Researcher: A proline juxtaposed with a tryptophan in a surface loop marks this site on an ASCH domain-containing protein from Alphaproteobacteria. The binder is an antibody Fv.

The target sequence is: MTVPPAATPCRALSIKQPWAHHIVCGRKDVENRSWNTAYRGTLLVHAARSTAEDPDLIRRLDLPLGGIVGAVDVVECVTDHPSPWFFGPIGWVLANPRPLPFTLCRGRLGLFTPDLTARQWETIAVALTAGAGAS

The starting design is: VH: EVKLEESGAELVRPGASVTLSCAASGYIFTFYAIHWVKQPPVGGLEWIGTLMPFKNKTAYNQNFKGRATLTADKSSSTAYMELRSLTSEDSAVYYCTRFYFTNKRYGRVWVFGYWGQGTSVTVSS VL: DIQMTQSPSSLSASLGGKVTITCQSSQDLKKYVGWYQHKPGKGPRLLIHYASTLGPDIPSRFSGSGSGRDYSFSISNLEPEDTATYYCLQARSKLFTFGAGTKLELK

Predicted complex (target, then binder):
């Protein structure tokens, strides 16, 4: 298996649970940030290690922490959106949510390229291409 | 099955306040917003406001700002709307509603797809 | 706020016939338009979303079309149960706006 050449610079965003779970399952379609981005297309969803947002739900659902949990597509950035998940000031509009195999990795502030092994990248790349036949 | 059960009819005097309730079942209450819509006896539907229960985040129609307050009790999965300083113009049926949406690869469309049965409020001297 | 102008305000039509209702908005809605049926004593019922997509379990005799600021909704093969008030809704902005409604009566 080889890393897909056109998708090699897949960026990630670190998101606290349970919001990462809501994004990957398709319930949460807007990620709120104080900053805009020109980044579009595949975004890896990294679940942050913090449980502070809702420790009881995180434990009850056994939500994964500290790694990549899925992917979405960044479609646009907006300052107004009908989603009840939009709070502003900038909403990143997300589409095409899909789970990925959990891949432990360190998160970073902002958009980042995950520091993964070749094997980990291969697993992600296979999962991203297989999703086209599974949906 | 998603179900929104609203409180019973209210008869109130002008100047008073009323609190309407909307008990939700069939889904995880904190995962979805509750919206409120007014149907007056004459005229059309009017959106009042939106509450996201997890953070108590709200948005209001300007016509109701300052007179309507949306709250929720997460432990009972119940949303509330308080209307204050009632006049005869507030006599109406009030609905709670939740979005329905589909997960399409082209994105999501937000629509009011699940509705309560409505609560009649009559304001009279 | 986005303004919605719905017409006509009322309609009378025959069983088995067809009606068309329109909504114009003050801004481009990018197809974020829904159509609702409302009967007395019941909550509103979603018929159409995204201008033209049928809601769940909605018969194909209901249809919608349009783009930009101009949208249409039609009912064909009218049945007695279609007596109701119909509303468009813009869902382009968080400050949602309904049209004024169209009361449909069957002869």

How do the two meet?

Modeller: That proline, P84, lies against H:A33, H:F99 and H:W110. H: and L: mark the binder's heavy and light chains, target residues have no prefix, and numbering runs sequentially along each chain, not by an antibody scheme. The heavy chain also reaches W19, H22, R27 and D29, while the light chain meets D80, P82 and F86. Every structure here, and every gain, loss or lack of change, is a computed estimate rather than a measurement.

Researcher: With the starting sequence as the working design, what does L:F96W in CDR-L3 do?

Modeller: Computed binding goes down. L:F96 rests against P82, and with tryptophan the complex cannot be placed reliably. The larger indole may not fit a space that suits a phenyl ring, so phenylalanine stays.

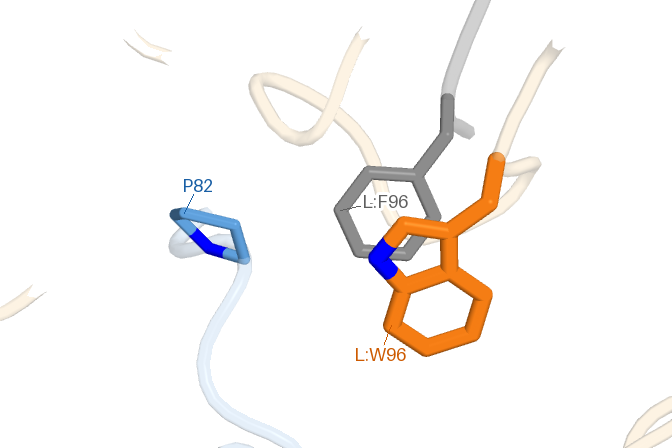
L:F96W beside target P82, with the old side chain in gray, the new one in orange and the target in blue. Only one of the repeated predictions is pictured each time, with dashes for its possible hydrogen bonds; the discussion ignores those that don't recur across predictions.

Researcher: What about H:F54R in CDR-H2 together with H:R105L in CDR-H3?

Modeller: The pair gives a predicted loss. H:F54 lies against W19 and D54, whereas H:R105 only grazes A95. Trading an aromatic ring beside W19 for a flexible, charged chain is a plausible cost, but the variant has no dependable structure and the mutations cannot be separated.

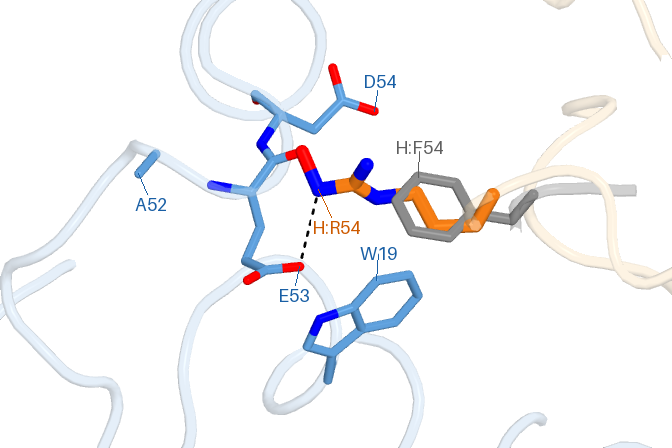
H:F54R with target W19, E53 and D54.

Researcher: How does H:W110M in CDR-H3 fare?

Modeller: It lowers computed binding. The tryptophan hydrogen-bonds to D29 and covers S83, P84 and W85. Where methionine would sit is uncertain, but it offers neither a broad ring nor a side-chain donor, and either absence could matter.

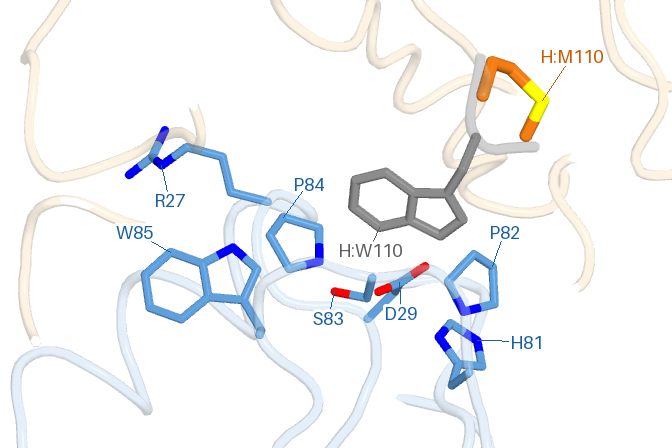
H:W110M with target D29, S83, P84 and W85.

Researcher: And H:F99A, in the same loop?

Modeller: Computed binding is about the same. Alanine gives up the ring's contact with P84. Nearby, H:F101 shifts from R27 to D29 and H:W110 gains a hydrogen bond to S83, while H:R108 loses its bond to the G26 backbone and its packing on D29. These changes may offset one another. The working design keeps H:F99.

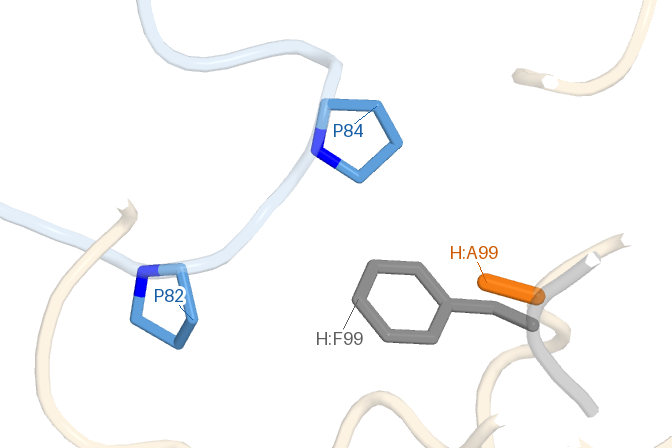
H:F99A with target P82 and P84.

Researcher: Suppose H:F31W in CDR-H1 is combined with L:K94L in CDR-L3.

Modeller: That brings a large predicted loss. H:F31 sits among H22, R27 and L57, and L:K94 hydrogen-bonds to the F86 backbone. Tryptophan might crowd its neighbours, and leucine's side chain cannot donate that bond. With no trustworthy pose for the variant, either or both could be responsible.

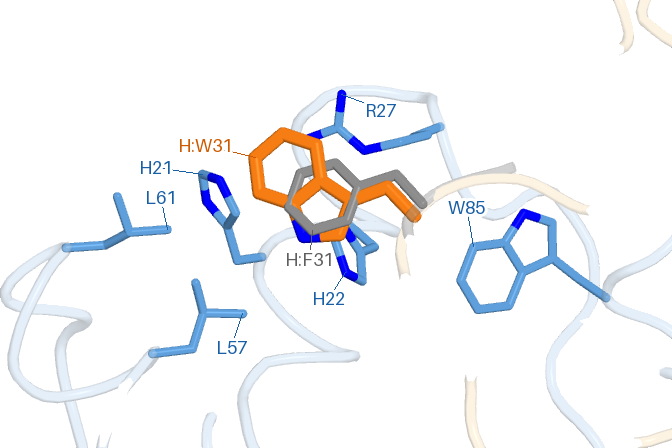
H:F31W with target H22, R27 and L57.

Researcher: What happens with H:R108H in CDR-H3?

Modeller: There is no clear predicted change. Arginine forms a salt bridge with D29 and a hydrogen bond to the G26 backbone. Histidine replaces these with a hydrogen bond to D29, which suggests that a polar partner for the carboxylate is enough here. The arginine is retained.

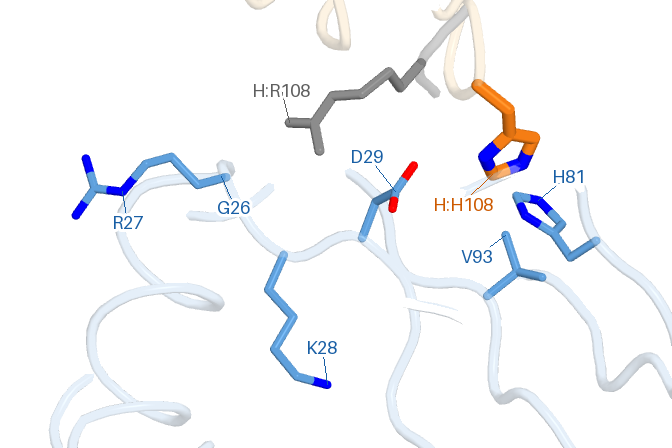
H:R108H with target G26 and D29.

Researcher: How about H:W110V with L:K94I?

Modeller: Computed binding drops, and the variant's placement is unresolved. The original side chains donate hydrogen bonds to D29 and the F86 backbone respectively, which these branched hydrocarbons cannot do. Valine also offers much less surface to P84, though each mutation's share of the loss is unknown.

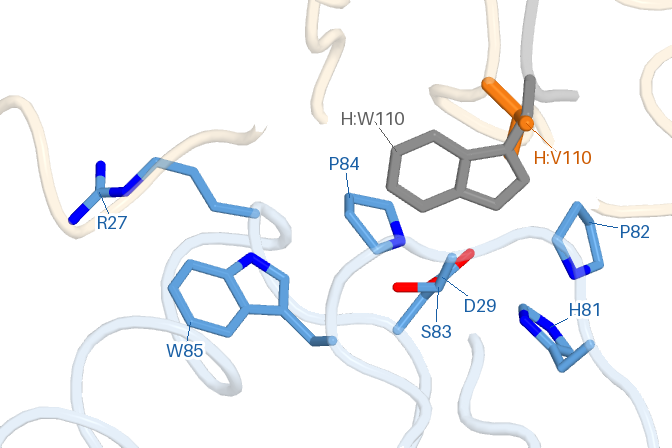
H:W110V with target D29, P84 and W85.

Researcher: What does L:S93F in CDR-L3 do?

Modeller: It leaves computed binding roughly level. Serine hydrogen-bonds to D80, whereas phenylalanine only brushes D80 and P82, and H:W110 loses contact with W85. The serine's bond seems dispensable, but the ring adds no evident benefit. The working design is still the starting sequence.

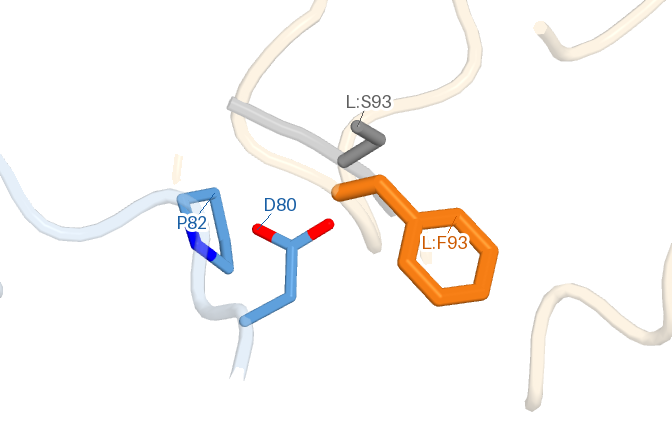
L:S93F with target D80 and P82.

Researcher: And H:F31Y together with H:F54Y?

Modeller: Computed binding goes up sharply, and this variant becomes the working design. H:Y31 gives up H22 and L57 but stays against R27 and now hydrogen-bonds to it. H:Y54 keeps W19, leaves D54, packs against H22 and W85, and hydrogen-bonds to H22. Elsewhere, H:M52 reaches P84, while H:Y32 and H:F101 lose R27 and H:K55 loses its salt bridge with E53. Tyrosine probably suits this partly polar patch because it keeps the ring and adds a hydroxyl, but the credit belongs to the pair.

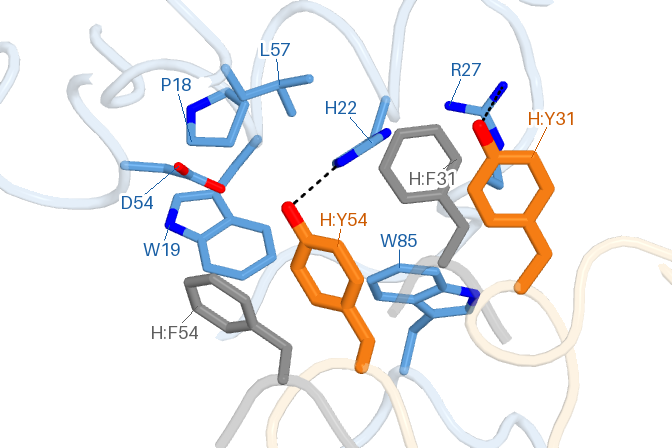
H:F31Y and H:F54Y with target W19, H22, R27 and W85.

Researcher: From there, what do H:Y54K and L:K94L do?

Modeller: The predicted loss is large, and no reliable pose emerges. Lysine removes the ring that lies against W19, H22 and W85. L:K94, in this working design, touches F86 and makes a backbone hydrogen bond with D80. L:K94L also appears in the earlier large loss, so the missing tyrosine cannot take all the blame on this evidence.

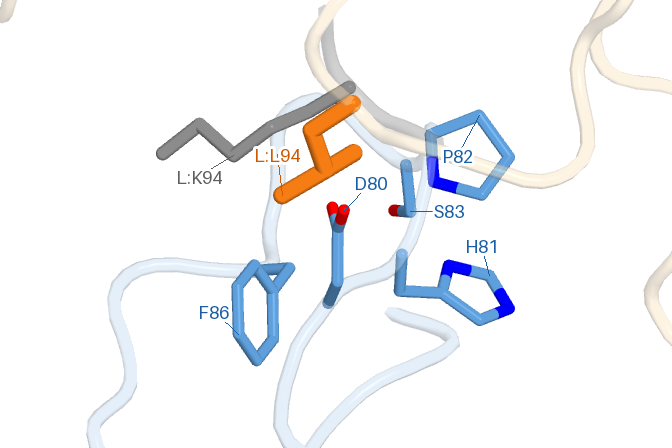
L:K94L, laid onto the earlier design's pose, with target D80, H81 and F86.

Researcher: What about H:W110L with L:F96Y?

Modeller: Computed binding falls steeply. Leucine cannot reproduce the tryptophan's bond to D29 or its flat face against S83, P84 and W85, and tyrosine adds a hydroxyl where L:F96 meets P82. Both could be costly, but the variant's structure is too uncertain to tell.

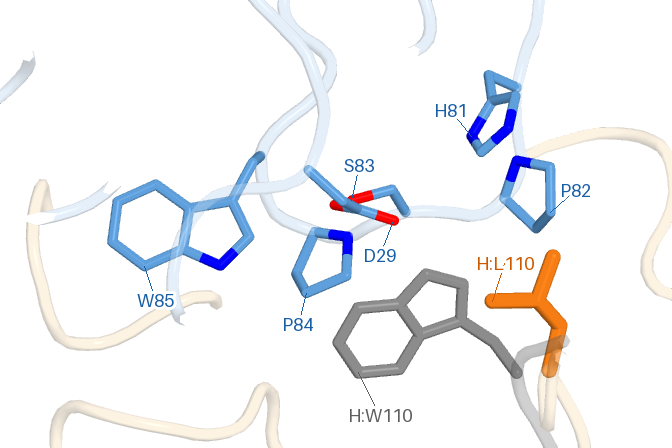
H:W110L, laid onto the earlier design's pose, with target D29, S83, P84 and W85.

Researcher: How does H:G107I in CDR-H3 do alongside L:S93Y?

Modeller: The result is a predicted loss. Glycine skims L94 and A95, while isoleucine finds no lasting contact. L:Y93 leans on D80 without the serine's hydrogen bond. H:F101 regains R27, but H:R108 loses a bond to that residue's backbone. A branched side chain might restrict a loop that relies on glycine's flexibility, although this variant does not isolate that effect.

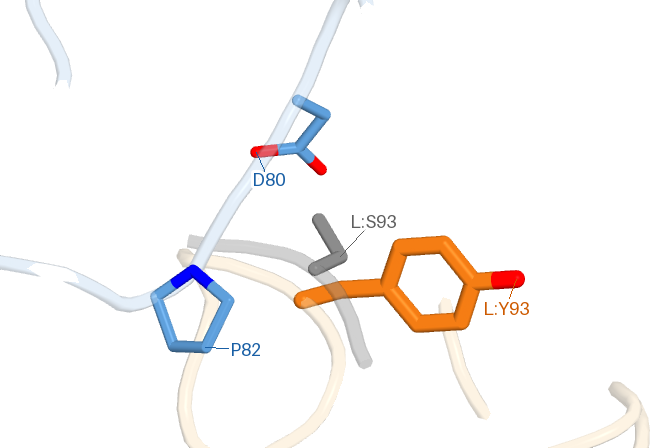
L:S93Y with target D80 and P82.

Researcher: What does H:W110Y do?

Modeller: It gives a predicted gain and joins the working design. Tyrosine keeps the hydrogen bond to D29 and the packing against D29, S83 and P84. It adds a bond to S83 and exchanges W85 for P82. Unlike methionine, valine or leucine, it shares tryptophan's combination of a ring and a polar group, which may be what this position needs.

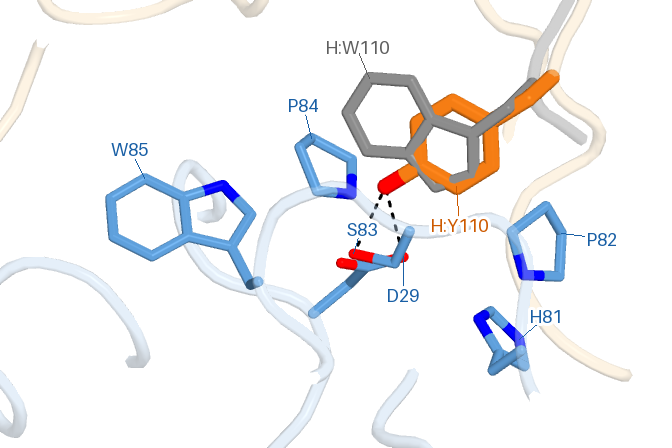
H:W110Y with target D29, P82, S83 and P84.

Researcher: And H:A33E in CDR-H1?

Modeller: Computed binding goes down a long way. Glutamate touches P84 as alanine does, and L:K94 even gains contacts with P82, so the contacts do not explain the result. One possibility is the cost of burying a charge against the nonpolar proline ring. Alanine stays.

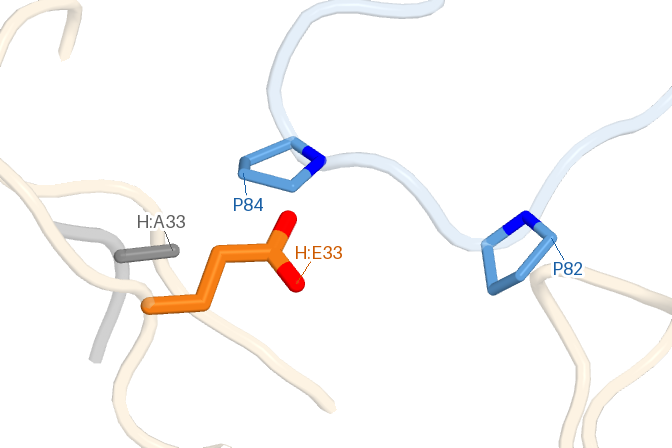
H:A33E with target P82 and P84.

Researcher: What happens with H:K55L in CDR-H2?

Modeller: Computed binding rises, and the mutation is carried forward. Lysine, already without its E53 salt bridge, hardly reaches W19, whereas leucine settles against W19, W85 and F87. A nonpolar side chain plausibly fits this aromatic cluster better. CDR-H3 gains contacts too: H:N103 hydrogen-bonds to the G26 backbone, and H:R108 forms a salt bridge with D29 and a bond to the backbone of target L94.

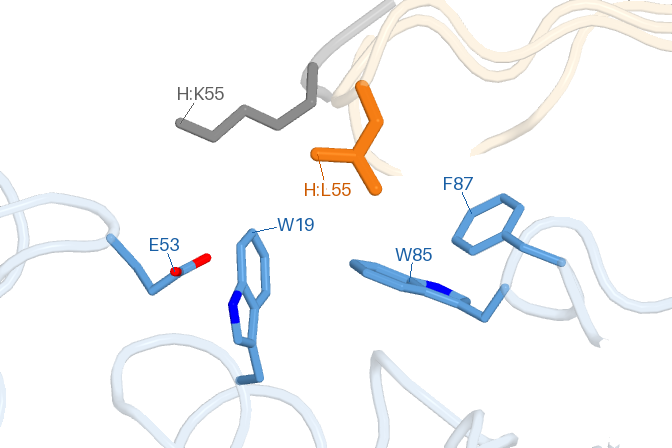
H:K55L with target W19, E53, W85 and F87.

Researcher: How about H:N103H with H:K104Y, both in CDR-H3?

Modeller: Together they produce a predicted loss. Histidine preserves the asparagine's contacts with G26, D29 and P97, but the backbone-to-backbone bond with N96 disappears. H:K104 has only a glancing contact with A95, and tyrosine makes no stable one. The salt bridge from H:R105 to D73 and the backbone bond between L:K94 and H81 also go, suggesting that the pair disturbs how the loops are seated.

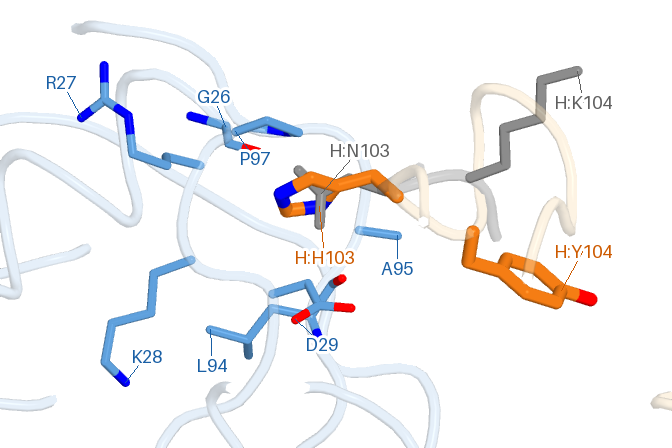
H:N103H and H:K104Y with target G26, D29, A95 and P97.

Researcher: And L:S93T?

Modeller: Computed binding is essentially unchanged. Threonine rests against D80 without the serine's hydrogen bond, despite having a hydroxyl of its own. As with L:S93F, that bond appears to contribute little, and serine remains.

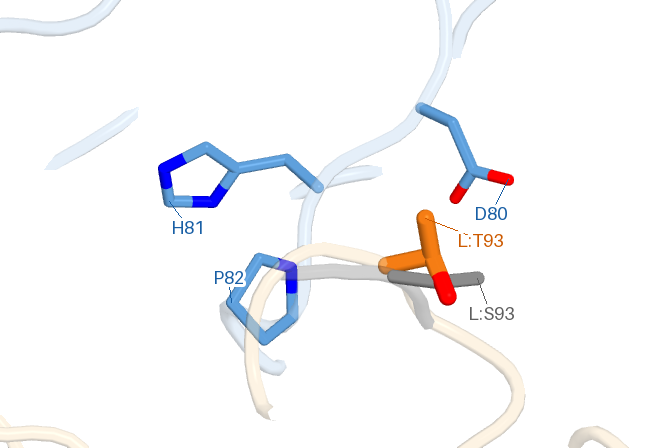
L:S93T with target D80, H81 and P82.

Researcher: Which design comes out best overall?

Modeller: The one carrying H:F31Y, H:F54Y, H:K55L and H:W110Y, with the light chain unchanged. It shows a large predicted gain over the start, and its interface is modelled with confidence.

Its sequence is: VH: EVKLEESGAELVRPGASVTLSCAASGYIFTYYAIHWVKQPPVGGLEWIGTLMPYLNKTAYNQNFKGRATLTADKSSSTAYMELRSLTSEDSAVYYCTRFYFTNKRYGRVYVFGYWGQGTSVTVSS VL: DIQMTQSPSSLSASLGGKVTITCQSSQDLKKYVGWYQHKPGKGPRLLIHYASTLGPDIPSRFSGSGSGRDYSFSISNLEPEDTATYYCLQARSKLFTFGAGTKLELK

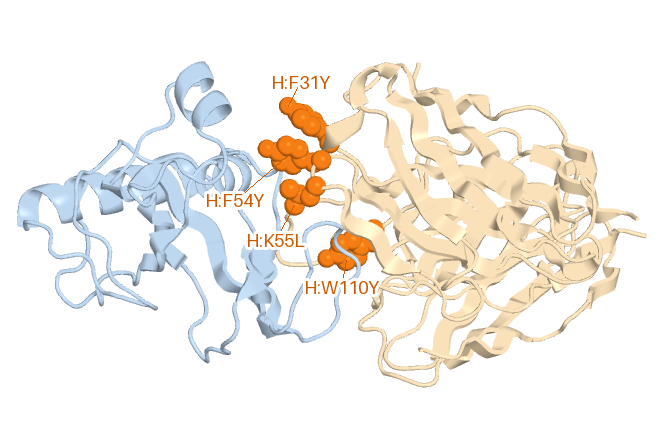
The whole final complex, with the target in pale blue, the binder in pale orange and the side chains that differ from the start as orange spheres.

Researcher: What does this target want from a binder?

Modeller: The predictions favor aromatic rings that can also hydrogen-bond. Tyrosines at H:31 and H:54, assessed only as a pair, engage R27 and the patch formed by W19, H22 and W85. Beside them, H:55 does better as a nonpolar leucine against W19, W85 and F87. At H:110, tyrosine is preferred to tryptophan, though its partners vary: in the final model it bonds to H81 and packs against H81 and P82, while H:R108 pairs with D29.

Around the prolines, the favored surface is nonpolar, with a small H:A33 against P84 and L:F96 against P82. Polar contacts from H:N103 and L:K94 to the target backbone look worth preserving, although neither residue is ever mutated alone. There seems to be more freedom at H:99, H:108 and L:93, where single mutations leave computed binding about level.

The predictions argue against glutamate at H:33, tryptophan at L:96 and aliphatic side chains at H:110. Less certainly, since the evidence comes from paired mutations, they also discourage a positive charge at H:54, a hydrophobic residue at L:94 and added bulk at H:107.